Scientist: The target is a GNAT family acetyltransferase from Staphylococcus. Its site spans helices, an adjoining loop, and a patch of strands and loop near the C-terminus. The binder is a nanobody, numbered sequentially rather than by an antibody scheme.

Target sequence: MHFKKATIEDVAIIHKLMMDAFAEYANVKVPSTALLEKEDDIRKSFLHHKEEAIIAYDADKPVGMLRFKINNQALSFHRVSIDSKVQGRGIGKQLLNYLEYHSYQNGITELVCKVRMNVTKNMKFYSDLGYVISDKKILTKPNNQLLELATMTKLLN

Starting nanobody: EVQLVESGGGLVQPGGSLTLSCAASGFTFSNYVMAWYRQAPGKKRELVAGITYIDILLYMDSVKGRFTISRDNAKNSVYLQMNSLRAEDTAVYYCARWEKSPTNPYEIEHSWGQGTLVTVSS

This is the structural model for those sequences.
Amino acid sequence: MHFKKATIEDVAIIHKLMMDAFAEYANVKVPSTALLEKEDDIRKSFLHHKEEAIIAYDADKPVGMLRFKINNQALSFHRVSIDSKVQGRGIGKQLLNYLEYHSYQNGITELVCKVRMNVTKNMKFYSDLGYVISDKKILTKPNNQLLELATMTKLLN
Amino acid sequence: EVQLVESGGGLVQPGGSLTLSCAASGFTFSNYVMAWYRQAPGKKRELVAGITYIDILLYMDSVKGRFTISRDNAKNSVYLQMNSLRAEDTAVYYCARWEKSPTNPYEIEHSWGQGTLVTVSS
């Protein structure tokens, strides 16, 4: 397993990994906005909004990715995507461990993500990696559906 | 201007079938995720089925195997084939276009049609 910081040439790979992962996680009650994103949206974010990405490779095959932005000494990441054909091999943990190591080497003191609180598997995954809830936000849909979103943070020392 | 016009609703007996259609205009139809929602009296509007711009399909559990969503980009139309209808499927059905919220990247905003009534009754 090796990890690569993405370049603009990798946008198609990132988009495919994202769409495949989030199609499997499609929650009909509250679908993810990842399903709305196009390659050009990602390209624009890299070029104009200082977004970056890390890709995990199993030999030559891309098997996971995450996207992130750095603001001062905080890194916020999102769209964590793992190929479903290789799930259960701990790739998500390896990717997040690499992100943490890379972040520490670059003077980052804080890792931040947002997690849907009703997805207990994801809450446990980040909690087991040392993330704690630092904020909660309730989003009310027009049909009175509620989405409770936790900001989860890990301090790097 | 975004317009979504549903048709095909009506009265049908349990076990029957209906096809709903939604004609779209005012936007580049092939670029958008389209969906069907339904709302029974006194109930919350709920997502029934969705189809993304690359034909990824979404279905609520109670309609899987009975309902099929499809799109025809040449006709700017989205369809819902409803088979094996049950009394619990009685609702106003709404066509919707999804878009990202300009203020919250975790929210989907909707453009809605006027709705078409489906009544499943003997």

Colleague: All structures and effects on binding here are computed estimates, not measurements. Each design is compared with the template, the best nanobody so far.

Scientist: In CDR1, Val33 rests on target Leu36. If p.Val33Thr were the only difference from the template, would binding remain the same?

Colleague: No, it is predicted to decrease. Threonine still meets Leu36, but its hydroxyl probably suits that hydrophobic neighbour less than valine's methyl does.

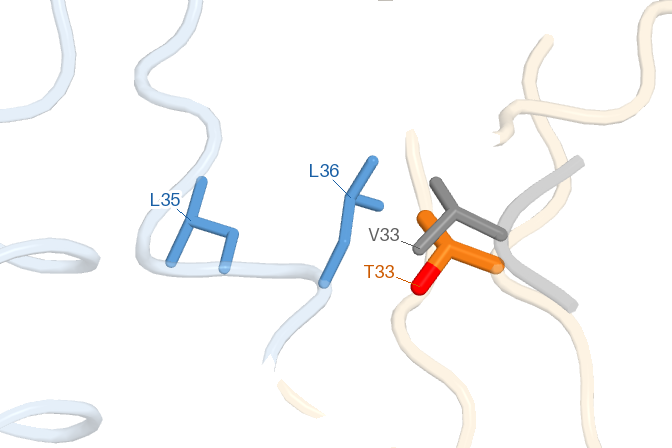
Close-up of p.Val33Thr, with the old side chain gray, the new one orange, and target Leu35 and Leu36 blue. Only one of the repeated predictions is pictured each time, with dashes for its possible hydrogen bonds; a bond that most other predictions lack is treated as absent in the text.

Scientist: Tyr59 in CDR2 grazes target Val28, and Trp98 in CDR3 covers target Pro31 and Leu36. Should p.Tyr59Trp with p.Trp98Ser go into affinity maturation?

Colleague: No, the pair seems to undermine predicted binding severely. No reliable pose emerges. Serine may leave a cavity where the large ring sits, though either substitution could be responsible.

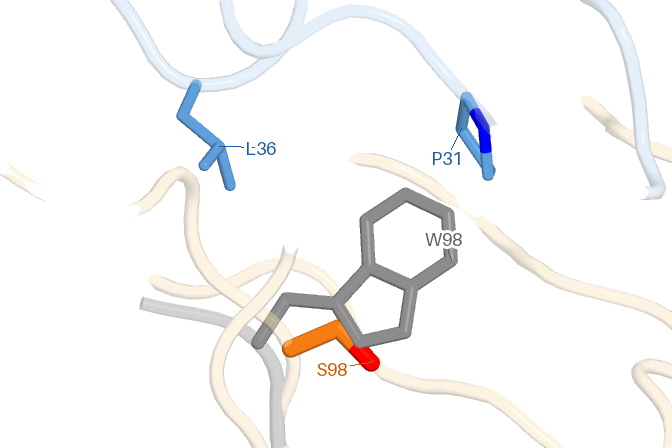
p.Trp98Ser laid onto the template's pose, beside target Pro31 and Leu36.

Scientist: Ile56 in CDR2 contacts target Met19 and Ala23, and Tyr106 in CDR3 contacts target Lys114 and Leu149. Does a design with p.Ile56Trp and p.Tyr106Gln retain less affinity?

Colleague: Yes, it is predicted to retain far less, and its placement is uncertain. Tryptophan might crowd the helix, while glutamine gives up an aromatic face against the strands.

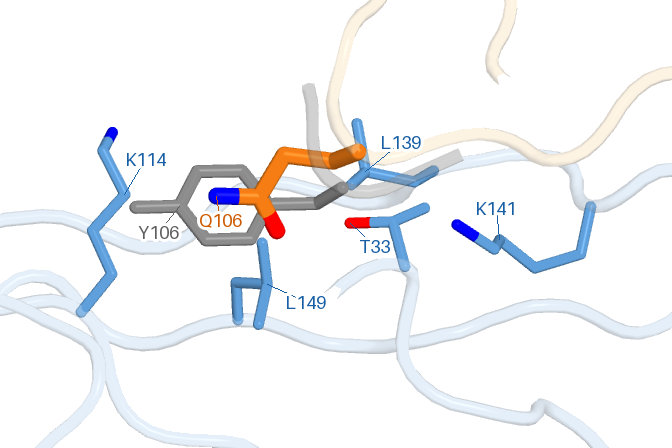
p.Tyr106Gln with target Lys114, Leu139 and Leu149.

Scientist: In CDR2, Tyr53 hydrogen-bonds to target His15 and the Glu37 backbone, and lies against Met19 and Lys38. Nanobody Ile56 sits on target Met19 and Ala23. Is p.Tyr53His with p.Ile56Lys better, worse or equivalent?

Colleague: A better binder by prediction, so it becomes the template. His53 keeps the backbone bond and touches target Leu36 and Lys38. Lys56 meets target Ala23 and forms a salt bridge with Asp20. Nanobody Thr52 and Ile54 also gain contacts with target Met19 and His15, respectively. Pairing the helix's negative charge plausibly helps, but neither substitution is tested alone.

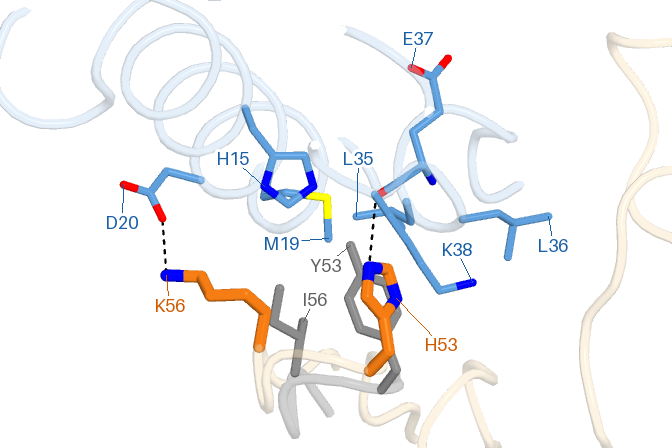
p.Tyr53His and p.Ile56Lys with target His15, Met19, Asp20, Glu37 and Lys38.

Scientist: In CDR3, Trp98 lies on target Pro31 and Leu36, and the Pro105 backbone hydrogen-bonds to target Thr33. Does p.Trp98Tyr with p.Pro105Lys reduce affinity?

Colleague: Yes, computed affinity falls sharply, with no dependable pose. A smaller ring may fill the space poorly, or losing proline's rigidity may loosen CDR3.

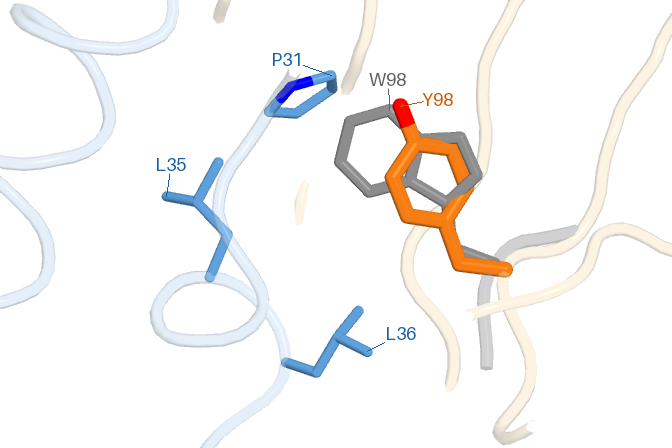
p.Trp98Tyr laid onto the template's pose, near target Pro31, Leu35 and Leu36.

Scientist: Leu58 in CDR2 touches target Ala23, Ala26 and Leu35, and His110 in CDR3 touches target Pro142. With p.Leu58Ile and p.His110Tyr, would the nanobody lose grip?

Colleague: No, its modelled grip stays about the same, and the template stands. Tyr110 keeps the contact with target Pro142, Ile58 only brushes target Leu35, and nanobody Ile108 leaves target Thr33. The pair seems to add no useful packing.

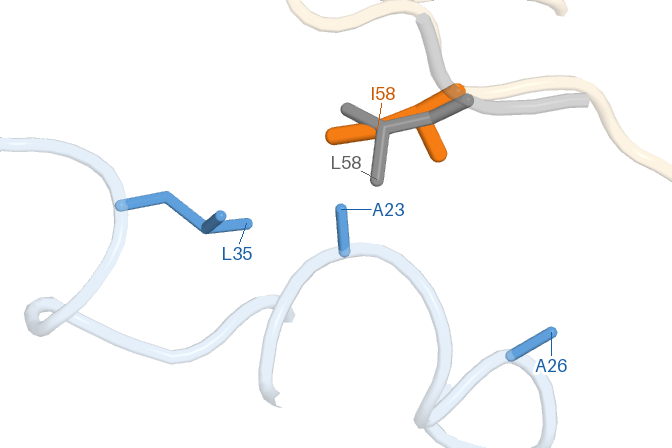
p.Leu58Ile with target Ala23, Ala26 and Leu35.

Scientist: Ile54 in CDR2 meets target His15 and Met19. Glu107 in CDR3 lies against target Leu139 and Thr140, hydrogen-bonding to the latter's backbone. If p.Ile54Val and p.Glu107Phe were the only differences, would binding remain the same?

Colleague: No, it is expected to increase, and both join the template. Val54 keeps target Met19, while Phe107 spreads across target Val30, Leu139, Thr140, Lys141 and Leu147. Nanobody Tyr106 gains target Leu147, and the Ile108 backbone bonds to target Lys141. Hydrogen bonds to target Lys38 and Asn143 disappear, as does the Pro142 contact. This largely nonpolar patch probably prefers a ring to a carboxylate, although valine may contribute too.

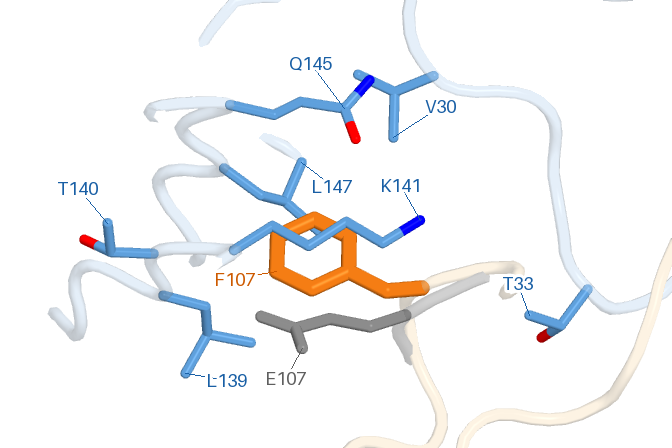
p.Glu107Phe among target Val30, Leu139, Thr140, Lys141 and Leu147.

Scientist: Trp98 now covers target Pro31, Leu35 and Leu36. Ile108, also in CDR3, contacts target Pro31, Thr33 and Leu36, besides its backbone bond. Should p.Trp98Glu with p.Ile108Leu go forward?

Colleague: No, predicted binding suffers greatly, and no convincing complex forms. A charge on that hydrophobic surface is probably costly, and leucine's different branching may also fit badly.

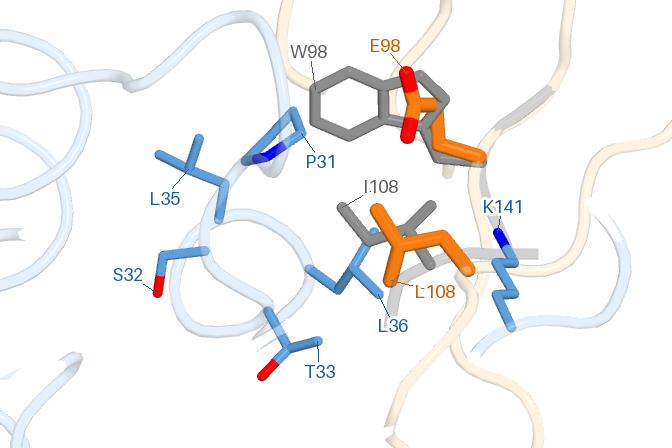
p.Trp98Glu and p.Ile108Leu laid onto the template's pose, with target Pro31, Thr33, Leu35 and Leu36.

Scientist: Lys100 in CDR3 leans on target Leu36, which Ile108 touches along with target Pro31 and Thr33. Does a design with p.Lys100Gln and p.Ile108Thr retain less affinity?

Colleague: Yes, far less in the prediction, with the pose unresolved. Both replacements are shorter and offer less hydrocarbon, which may uncover target Leu36. Losing the positive charge could also matter.

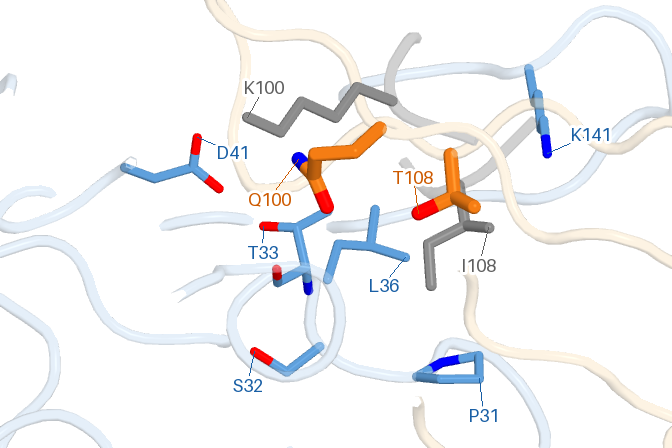
p.Lys100Gln and p.Ile108Thr laid onto the template's pose, with target Pro31, Thr33, Leu36 and Asp41.

Scientist: Asn31 in CDR1 lightly touches target Lys38. Is p.Asn31Asp better, worse or equivalent?

Colleague: A far worse binder, as computed. Yet Asp31 forms a salt bridge with target Lys38, and nanobody Val54 gains target His15. These contacts don't explain the loss; a new salt bridge is no guarantee of improvement.

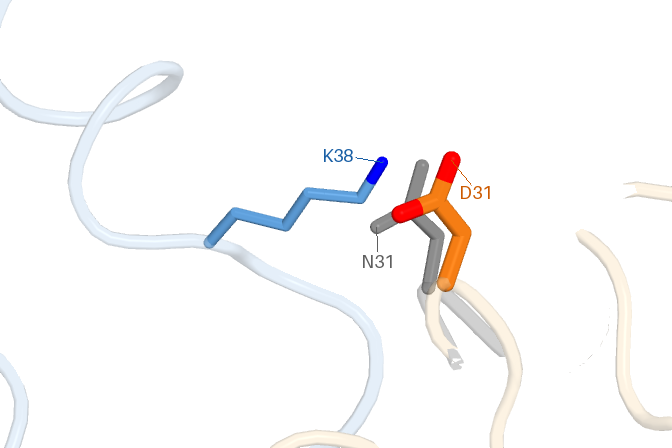
p.Asn31Asp beside target Lys38.

Scientist: In this template, Leu58 rests on target Ala26. Does p.Leu58Ile alone reduce affinity?

Colleague: No, it raises predicted affinity and enters the template. Ile58 sits on target Ala23 instead, so its branching may fit the helix more snugly. The earlier neutral result involves both p.His110Tyr and a different template, and either could account for the difference.

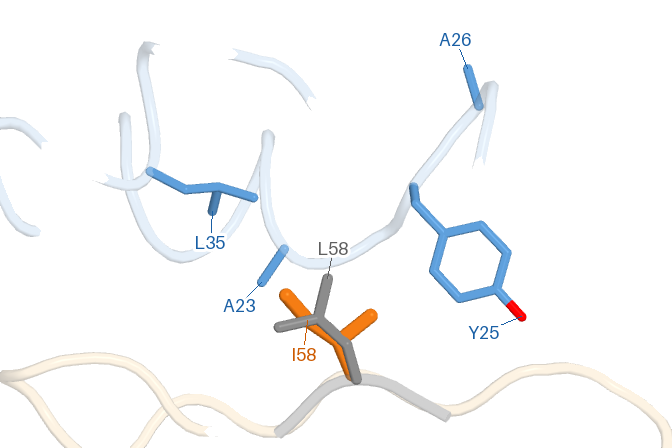
p.Leu58Ile with target Ala23, Tyr25, Ala26 and Leu35.

Scientist: Thr52 in CDR2 contacts target Met19, and Asn104 in CDR3 skims target Leu139. With p.Thr52Asn and p.Asn104Ser, would the nanobody lose grip?

Colleague: Yes, its modelled grip loosens greatly, leaving no trustworthy pose. Threonine's compact shape may suit the methionine better than an amide does, but that effect isn't isolated.

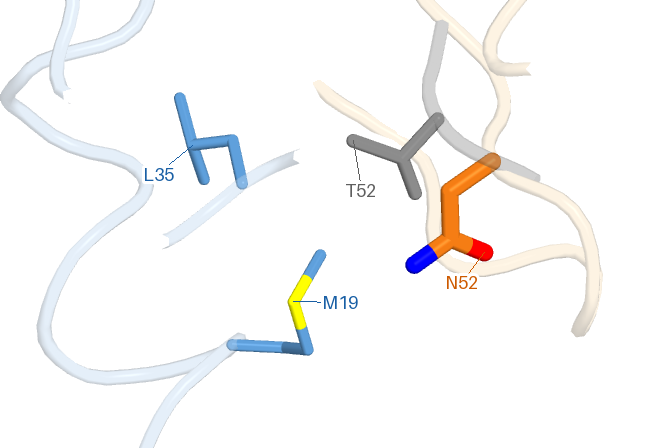
p.Thr52Asn near target Met19 and Leu35.

Scientist: Glu109 in CDR3 scarcely reaches target Lys141. If p.Glu109Trp were the only difference, would binding remain the same?

Colleague: Yes, it is predicted to stay about level, so the template is unchanged. Tryptophan also just grazes Lys141, suggesting a peripheral position. Nanobody Val33 and Lys100 lose target Leu36, and Lys100 loses a salt bridge to target Asp41, without evident cost.

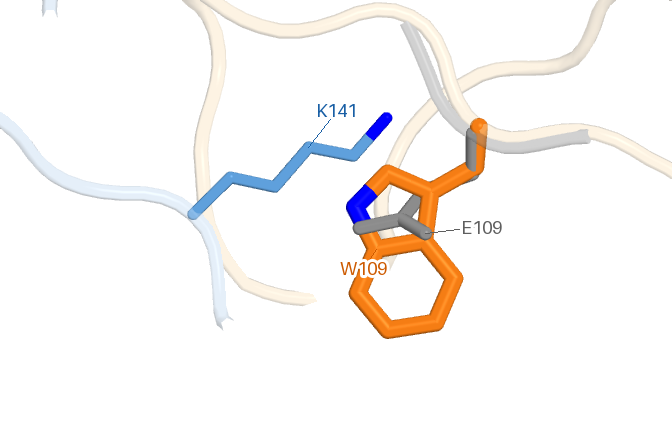
p.Glu109Trp beside target Lys141.

Scientist: His53 touches target Met19 and Leu36 and bonds to the Glu37 backbone, while Ile58 sits on target Ala23. Should p.His53Trp with p.Ile58Phe go into affinity maturation?

Colleague: No, the pair seems to weaken computed binding badly. Trp53 lies along target residues Leu35 to Lys38 without the hydrogen bond, and Phe58 moves to target Ala26. Nanobody Val54 loses target Met19, and framework Leu47 slips from target Val28 to Asn27. The larger rings may push CDR2 out of position.

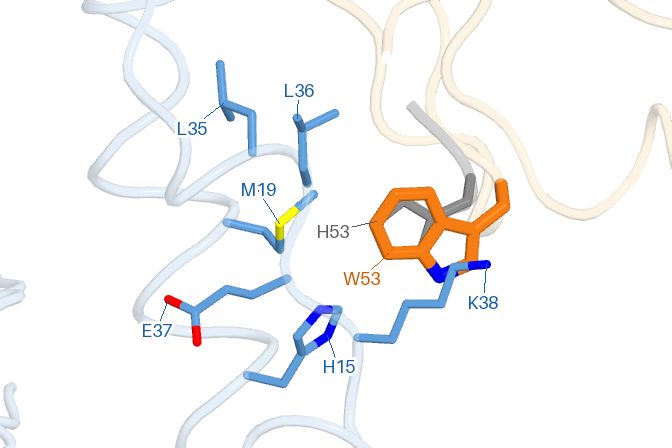
p.His53Trp with target Met19, Leu35, Leu36, Glu37 and Lys38.

Scientist: Asn31 now rests against target Lys38, and Thr52 against target Met19. Does a design with p.Asn31Gln and p.Thr52Leu retain less affinity?

Colleague: Yes, it is expected to retain less. Gln31 hardly reaches target Lys38, and Leu52 trades target Met19 for Ala23. Nanobody His53 loses its bond to target Glu37, and Val33 loses target Leu36. The longer side chains perhaps disturb their neighbours' fit.

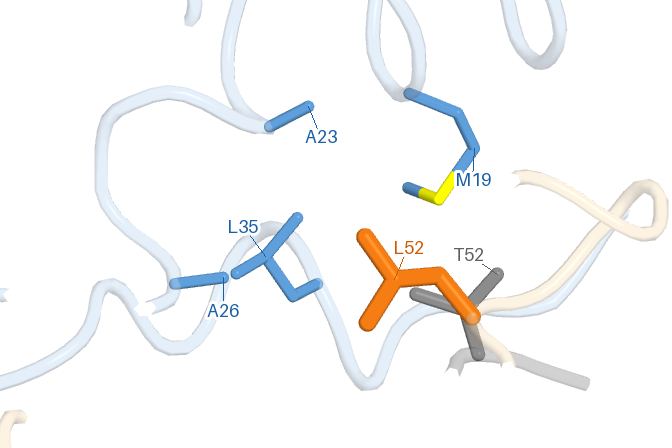
p.Thr52Leu with target Met19, Ala23, Ala26 and Leu35.

Scientist: Take His53 again, on target Met19, Leu36 and Glu37, and Ile58, on target Ala23. Is p.His53Ala with p.Ile58Tyr better, worse or equivalent?

Colleague: Far worse by prediction, with no well-defined pose. Alanine cannot supply histidine's side-chain hydrogen bond, and tyrosine may be too bulky beside the helix.

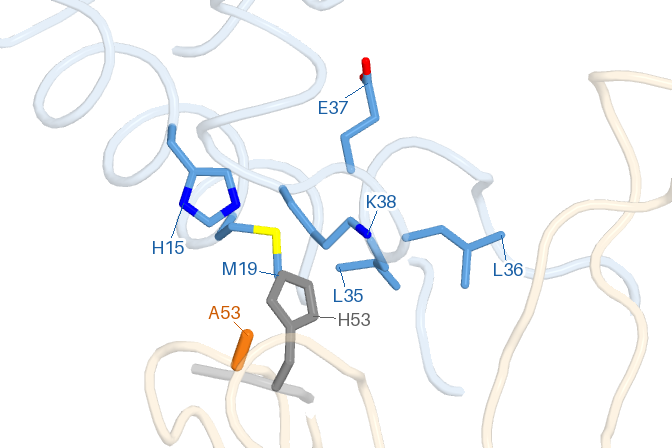
p.His53Ala with target Met19, Leu36 and Glu37.

Scientist: Tyr106 lies across target Leu139, Leu147 and Leu149. Does p.Tyr106Lys reduce affinity?

Colleague: Yes, it greatly reduces predicted affinity. Lys106 leaves the leucines and merely brushes target Pro31 and Thr33, while nanobody Lys100 loses its salt bridge to target Asp41. The leucine patch apparently needs a broad, uncharged partner.

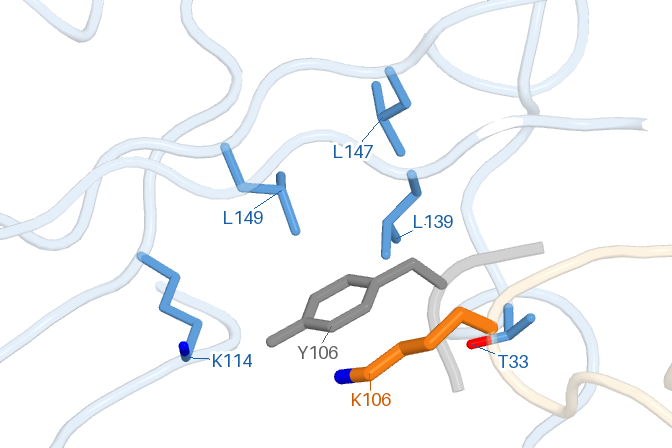
p.Tyr106Lys with target Thr33, Leu139, Leu147 and Leu149.

Scientist: In CDR2, Thr52 touches target Met19, while Tyr59 has no consistent contact. With p.Thr52Ile and p.Tyr59Trp, would the nanobody lose grip?

Colleague: Yes, its modelled grip is far looser. Ile52 keeps target Met19, Trp59 grazes target Asn27, and nanobody Asp55 gains a salt bridge with target Lys16. However, nanobody Val33 and His53 lose target Leu36, and Leu47 loses target Val28. Added bulk may shift the binder away from those hydrophobic contacts.

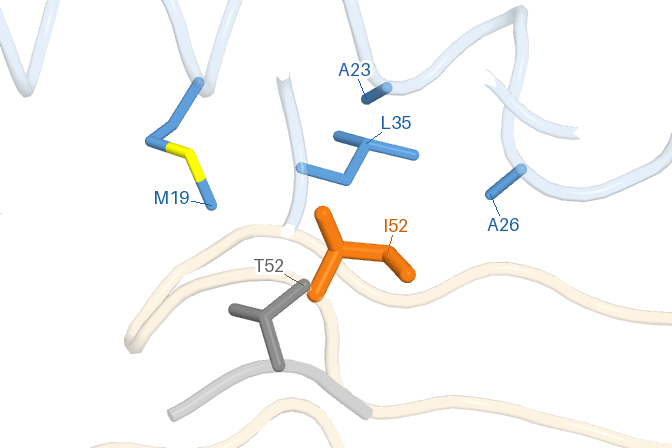
p.Thr52Ile with target Met19, Ala23, Ala26 and Leu35.

Scientist: Which design is best overall?

Colleague: The one carrying p.Tyr53His, p.Ile54Val, p.Ile56Lys, p.Leu58Ile and p.Glu107Phe. It is predicted to bind far better than the start, with a confidently modelled interface.

Its sequence: EVQLVESGGGLVQPGGSLTLSCAASGFTFSNYVMAWYRQAPGKKRELVAGITHVDKLIYMDSVKGRFTISRDNAKNSVYLQMNSLRAEDTAVYYCARWEKSPTNPYFIEHSWGQGTLVTVSS

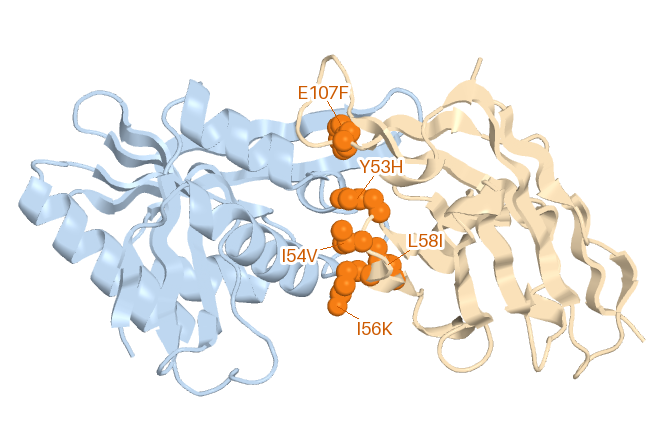
The whole final complex, with the target pale blue, the nanobody pale orange, and side chains that differ from the start as orange spheres.

Scientist: What does this target want from a binder?

Colleague: The predictions favor hydrophobic coverage by CDR3. Aromatic Tyr106 and Phe107 cover the target's strand leucines, while Trp98 and Ile108 cover target Pro31 and Leu36. The nanobody's Pro105 and Ile108 backbones add hydrogen bonds to target Thr33 and Lys141.

In CDR2, they favor compact Thr52 and Val54 on target Met19, His53 bonding to the target's Glu37 backbone, positive Lys56 opposite target Asp20, and branched Ile58 on target Ala23. Of these, only Ile58 is supported by a single substitution.

They disfavor a polar replacement for nanobody Val33, an acid at Asn31 and lysine at Tyr106. Paired substitutions also argue, less directly, against shrinking Trp98 or adding bulk at nanobody positions 52, 53 and 58.